Nanobody variants against an acyl carrier protein

The target is an acyl carrier protein from the PVC group: MNEEAFFALAAQVFDVPRETLTRETAYASIPQWDSVNHLRLVMEAEAAFGVHYPLARIPRLKTLADFLNP

The starting nanobody, numbered sequentially like the target, was: DVQLVESGGGLVQPGGSLRLSCAYSGSYYFTHMRDWYRQAPGKERELVAGIRYNWVHMADSTNYADSVKGRFTISRDSAKNTVYLQMNSLKPEDTAVYYCNAYQYEASMTLTYWGQGTQVTVSS

Here is the predicted structure of the unmutated complex.
């Protein structure tokens, strides 16, 4: 999965400037990353990159970096 | 409370078919998201198939392990709050306990749930 393309997608999903996001940005560390947008990011990443996140893993995706290794 | 009940396992000959069901009670928001796993004796639990509603495309999205692609079909019936795994052309290596895993959205947290499993045995 392309890291820069993923960060652009995440910025779009969260409606935040891309430059505010890093690999270490974590769930709920910004108000825009709540449980609804968490699932939206999962769904949009799966659609955009053709990846699959097992359901048991979804709650364990804590940082943006975690999404890069499905 | 959320409860998952798998059913439909049994003994079948090679080349036969079975249909597994995963019935689930709870909130319908994201409740049609289900993965099927299986675990054979002495092996790690492996992902078999997954289904979820993708609201970006307004359609169900499915995924399959390479070992079952073309033979297994995952589907859902939202009226019955149930997800199915249709297993065709069964082989002895499909013998395992099959588990359903479900995702439950809540406003303050996200949760996953597992069923107790259903045994599938493919033997001549």
């Amino acid at each position: 999965m392309n890291e820069e393309a993923f960060f652009a997608l995440a910025a779009q999903v969260f409606d935040v400037p891309r430059e505010t996001l890093t690999r270490e940005t974590a769930y709920a560390s910004i108000p825009q990353w709540d449980s609804v947008n968490h699932l939206r990011l999962v769904m949009e990443a799966e659609a955009a990159f053709g990846v699959h996140y097992p359901l048991a893993r979804i709650p364990r995706l804590k940082t943006l970096a975690d999404f890069l290794n499905p | 409370d959320v409860q998952l009940v798998e059913s439909g396992g049994g003994l079948v000959q090679p080349g036969g078919s079975l249909r597994l069901s995963c019935a689930y009670s709870g909130s319908y928001y994201f409740t049609h998201m289900r993965d099927w796993y299986r675990q054979a004796p002495g092996k790690e639990r492996e992902l078999v198939a997954g289904i979820r509603y993708n609201w970006v495309h307004m359609a169900d999205s499915t995924n399959y392990a390479d070992s079952v692609k073309g033979r297994f079909t995952i589907s859902r019936d939202s009226a019955k709050n149930t997800v199915y795994l249709q297993m065709n052309s069964l082989k002895p290596e499909d013998t395992a306990v099959y588990y359903c895993n479900a995702y439950q959205y809540e406003a303050s947290m996200t949760l996953t749930y597992w069923g107790q499993g259903t045994q599938v045995t493919v033997s001549s």

Every structure here, and every rise, fall or lack of change in binding, is a computational estimate and not a measurement.

The first variant, Y103L in the nanobody's CDR3, left computed binding about the same. Neither it nor the starting design could be placed reliably on the target, and the starting design remained the template for further changes.

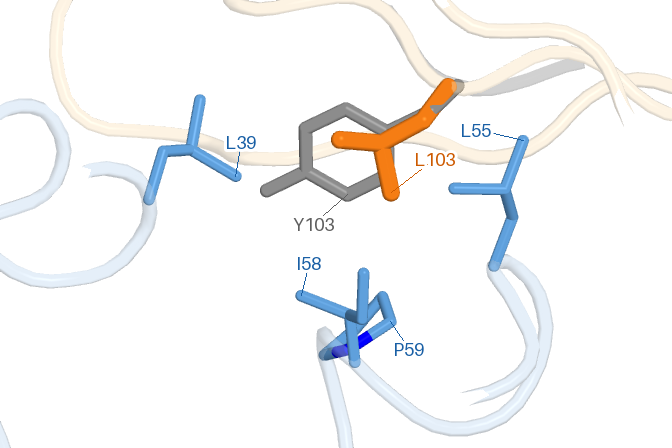
Y103L near target Leu39, Leu55, Ile58 and Pro59, with the old side chain in gray, the new one in orange and target residues in blue. Throughout, dashed lines are the polar contacts of just the one model drawn; the discussion ignores those that don't recur across predictions.

Combining Y103L with T31I in CDR1 sent computed binding sharply up, and this became the template. A defined pose appeared, with Leu103 against the target's Leu55 and Ile58, a natural match of aliphatic side chains. Since Y103L alone had done little, T31I made the difference here. Yet Ile31 made no lasting contact with the target, so it may have acted indirectly, through the shape of its loop.

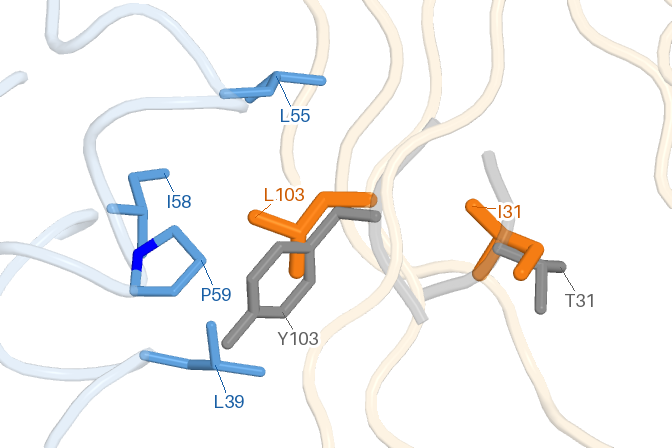
Y103L and T31I, with target Leu39, Leu55, Ile58 and Pro59.

With T110F in CDR3, computed binding went up again, and the change was kept. Threonine had reached only the target's Pro59, whereas phenylalanine also covered Ser35, His38 and Leu39. The broad ring probably filled space that threonine left open, outweighing a lost contact between the nanobody's His32 and target Met43.

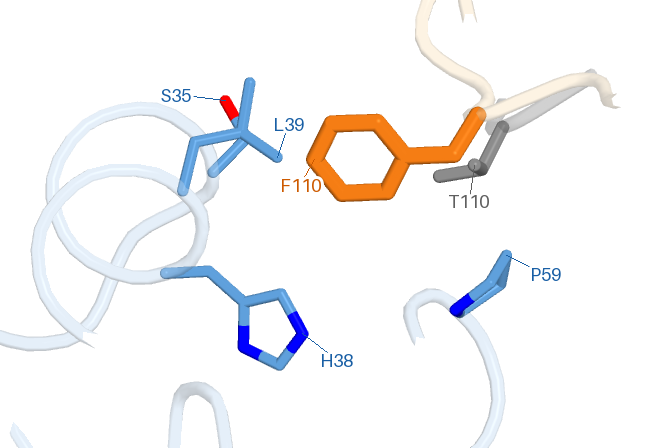
T110F with target Ser35, His38, Leu39 and Pro59.

M33L, R34M, Q104S and T112D together raised computed binding, and all four entered the template. Met33 had lain against the target's Val42, Met43, Leu55 and Ile58. Leu33 kept Met43 and Leu55 and traded the other two for Leu39, staying on hydrophobic ground. Asp112 retained threonine's contact with target Leu55 and added Ala56. Position 34 only grazed Leu55 before and after, and position 104 had no consistent partner. No single change can be credited.

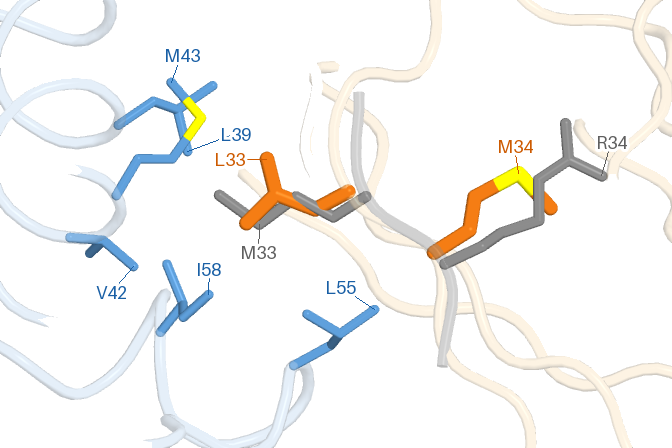
M33L and R34M, with target Leu39, Val42, Met43, Leu55 and Ile58.

Computed binding went far down with R52I and F110W, leaving no reliable pose. In CDR2, Arg52 had formed a salt bridge with the target's Glu46 and a hydrogen bond to its His52, while resting on Met43. Isoleucine can make neither polar interaction. Tryptophan may also have been too large for the site of Phe110, so either change could be responsible.

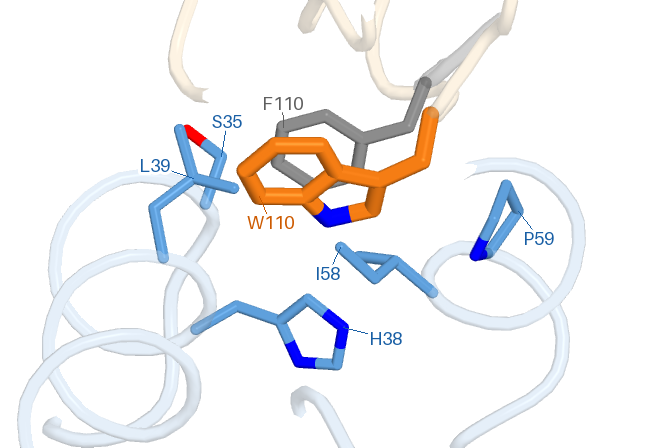
F110W overlaid on the template's pose, with target Ser35, His38, Leu39, Ile58 and Pro59.

The variant carrying D35Q, Y53A, L103D and D112Y showed a steep drop in computed binding and no dependable pose. L103D put a charge where leucine had met the target's Leu55 and Ile58, which was probably costly. The nanobody's Asp35 had hydrogen-bonded to target His52 and touched Leu55, and Asp112 had met Leu55 and Ala56, so those sites were altered too. Its Tyr53 had only brushed target Met43.

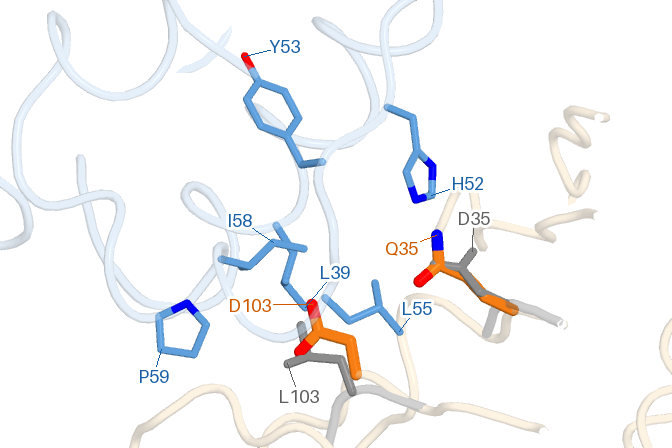
L103D and D35Q overlaid on the template's pose, with target Leu39, His52, Tyr53, Leu55, Ile58 and Pro59.

D35I, Y105H, F110I and D112T took computed binding far down, and the complex could no longer be modelled with confidence. An isoleucine at 35 cannot hydrogen-bond to target His52, and one at 110 offers less surface than phenylalanine. The variant also replaced Tyr105, which had rested on target Ser35, and reverted position 112. Several losses may have added up.

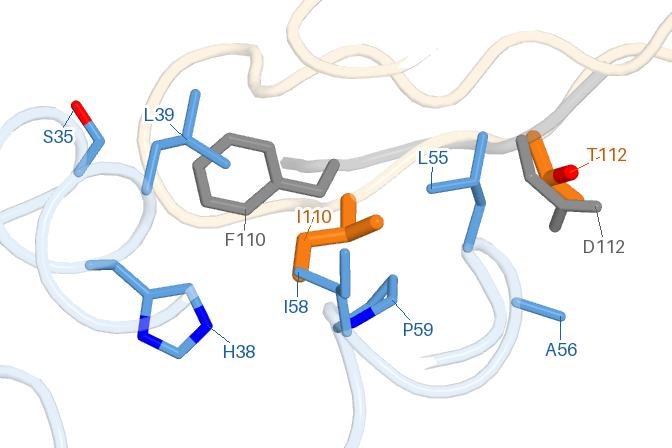
F110I and D112T overlaid on the template's pose, with target Ser35, His38, Leu39, Leu55, Ala56, Ile58 and Pro59.

The lone reversion L103Y made computed binding fall sharply, with no settled pose. Leucine had not been enough in the starting design, but this template depended on it. The surface at the target's Leu55 and Ile58 apparently suited a compact aliphatic group better than a longer ring ending in a hydroxyl.

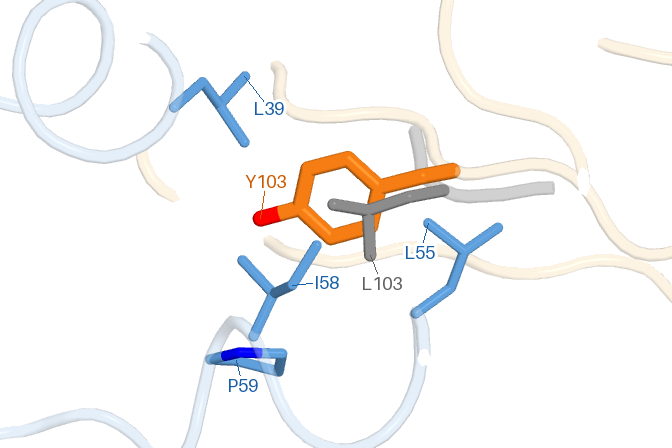
L103Y with target Leu39, Leu55, Ile58 and Pro59.

For Y105V with F110L, computed binding dropped a long way, although a pose survived. Val105 touched the target's Leu39 instead of Ser35. Leu110 kept His38, Leu39 and Pro59 but also lost Ser35, and the nanobody's Asp112 came away from target Leu55. The two smaller side chains stayed hydrophobic, which suggests that the reach of one or both rings mattered.

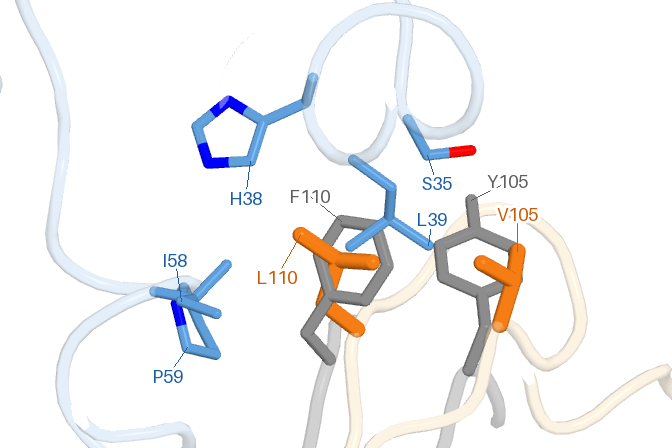
F110L and Y105V, with target Ser35, His38, Leu39, Ile58 and Pro59.

Pairing D35V with N54V drove computed binding steeply down and left the pose uncertain. Each change removed a hydrogen bond, one from Asp35 to the target's His52 and the other from Asn54 to its Glu44. A short, nonpolar valine could replace neither, though the two effects cannot be separated.

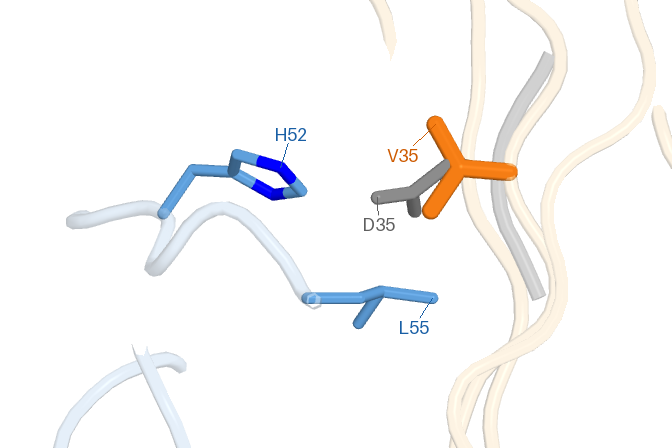
D35V overlaid on the template's pose, with target His52 and Leu55.

Computed binding went up with N54F and S108G, giving a new template. Phe54 gave up asparagine's hydrogen bond and instead lay against the target's Met43 and Glu44. Nearby, the nanobody's Val56 lost contact with target Arg40, and its His57 lost a hydrogen bond to Glu44. Those hydrogen bonds were therefore dispensable here, perhaps because an aromatic ring pairs well with methionine. Position 108 had no persistent contact before or after, but glycine may have helped CDR3 bend.

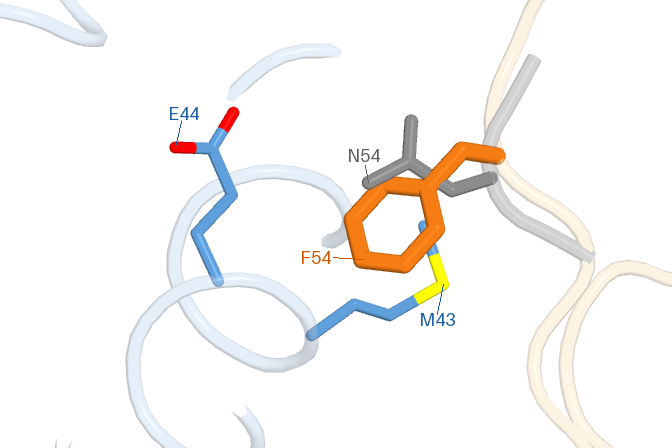
N54F with target Met43 and Glu44.

F54G plus N101Y brought a large fall in computed binding, and no trustworthy pose remained. Glycine removed the ring covering the target's Met43 and Glu44 and probably loosened CDR2. Tyrosine added considerable bulk where the small Asn101 had already been touching target Leu55, so crowding is another possible cause.

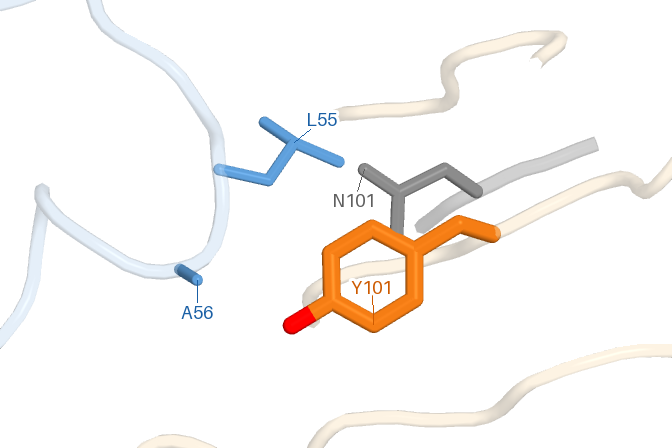
N101Y with target Leu55 and Ala56.

With H32W, D35S, R52G and D112T, computed binding went far down and the pose became unreliable. Both Asp35 and Arg52, which had hydrogen-bonded to the target's His52, were replaced, and the salt bridge to Glu46 went with them. That is a plausible cause, although the variant also put a large ring at position 32, which had only skimmed target Met43, and changed the residue beside target Leu55 and Ala56.

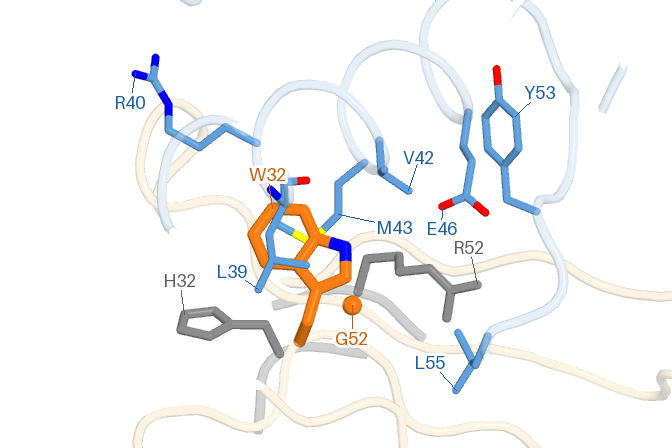
R52G and H32W overlaid on the template's pose, with target Leu39, Arg40, Val42, Met43, Glu46, Tyr53 and Leu55.

On its own, D112W lowered computed binding greatly. Tryptophan kept aspartate's contact with the target's Ala56 but lost Leu55. Over in CDR2, the nanobody's Trp55 also lost target Val36, Leu39 and Arg40. The bulky ring may have kept the nanobody from seating fully, disturbing contacts well beyond its own site.

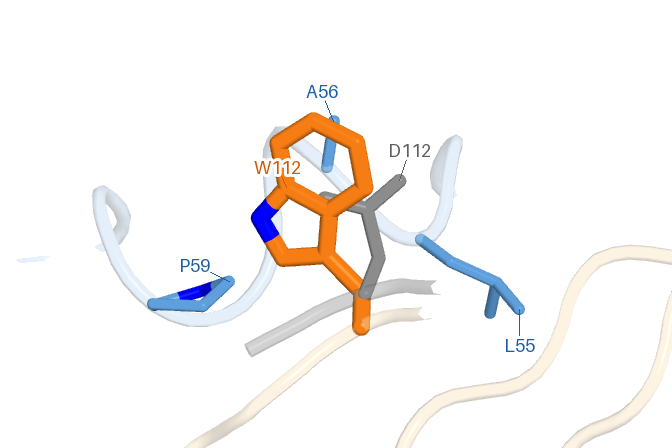
D112W with target Leu55, Ala56 and Pro59.

L103D together with Y105W sent computed binding far down, without a credible pose. As before, a carboxylate was probably a poor partner for the target's Leu55 and Ile58. This makes it hard to judge whether tryptophan could have replaced Tyr105 against target Ser35.

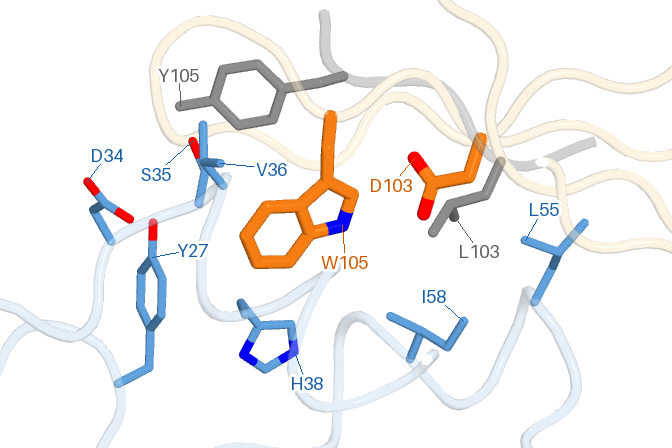
Y105W and L103D, with target Tyr27, Asp34, Ser35, Val36, His38, Leu55 and Ile58.

A steep decline in computed binding followed L33S, D35K, F54L and W55Y, and the nanobody had no clear placement. Serine withdrew a hydrophobic group from the target's Leu39, Met43 and Leu55, while lysine reversed the charge beside its His52. Both CDR2 aromatics were replaced by smaller residues, including Trp55, which had spanned target Val36, Leu39, Arg40 and Met43. Any of these could have contributed.

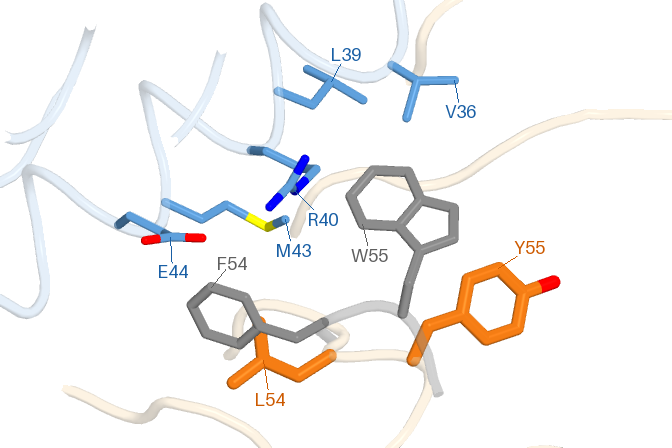
W55Y and F54L overlaid on the template's pose, with target Val36, Leu39, Arg40, Met43 and Glu44.

H32Y, L33G, D35E and D112G pushed computed binding far down, this time with a shifted pose. Gly33 only grazed target Leu55, while Tyr32 moved onto Leu39, Leu55 and Ile58 and hydrogen-bonded to Glu46. Glu35 touched target Pro54 and Leu55 and bonded to the backbone of Leu55 instead of to His52. Gly112 had no stable contact.

The shift also brought the nanobody's Arg52 to the backbone of target Tyr53, its own Tyr53 to Met43, and its Asn63 to His52. Meanwhile, its Leu47 left target His52, and Arg52 and Phe54 left Met43. The new contacts apparently did not make up for the original fit.

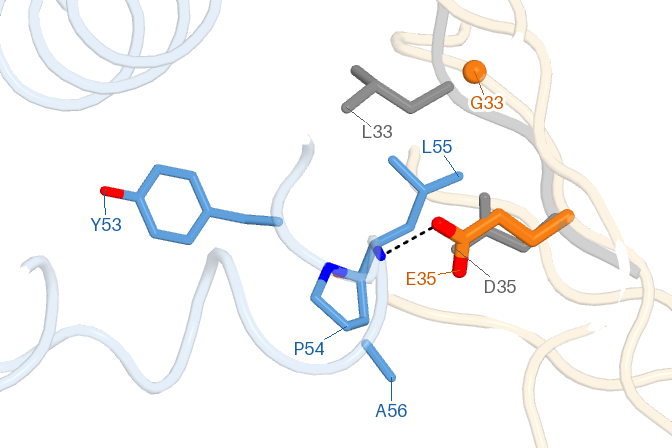
D35E and L33G, with the template overlaid on the new pose, beside target Tyr53, Pro54, Leu55 and Ala56.

The best design overall was the template carrying T31I, M33L, R34M, N54F, Y103L, S108G, T110F and T112D. Its computed binding was far above that of the start, and its interface was predicted with confidence.

Its sequence was: DVQLVESGGGLVQPGGSLRLSCAYSGSYYFIHLMDWYRQAPGKERELVAGIRYFWVHMADSTNYADSVKGRFTISRDSAKNTVYLQMNSLKPEDTAVYYCNALSYEAGMFLDYWGQGTQVTVSS

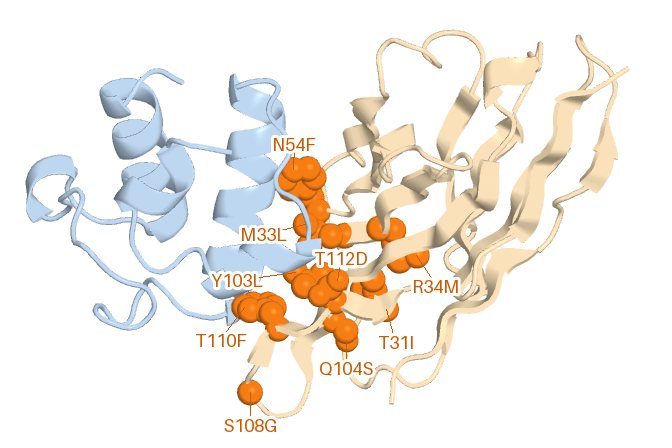
The final complex, with the target in pale blue, the nanobody in pale orange and side chains that differ from the start as orange spheres.

For this target, the predictions favor close hydrophobic coverage of its Leu39, Met43, Leu55 and Ile58. Single changes give the clearest support to the nanobody's Leu103 against Leu55 and Ile58, and to Phe110 across Ser35, His38, Leu39 and Pro59. Ile31 helped without a steady contact. The modelled interface also uses aliphatic Leu33, aromatic Phe54 and Trp55 around target Met43, Tyr105 on target Ser35, and the small polar Asn101 and Asp112 beside target Leu55.

The predictions also favor keeping the nanobody's Arg52 for target Glu46 and His52, and its Asp35 for that same histidine, which framework Leu47 touches too. Arg52 and Asp35 were only ever replaced alongside other changes, so their individual importance is less certain. The clearest things to avoid are tyrosine at 103 and tryptophan at 112. With less certainty, the predictions also argue against a charge at 103, extra bulk at 101, and shrinking the side chains at 33, 54, 55, 105 or 110.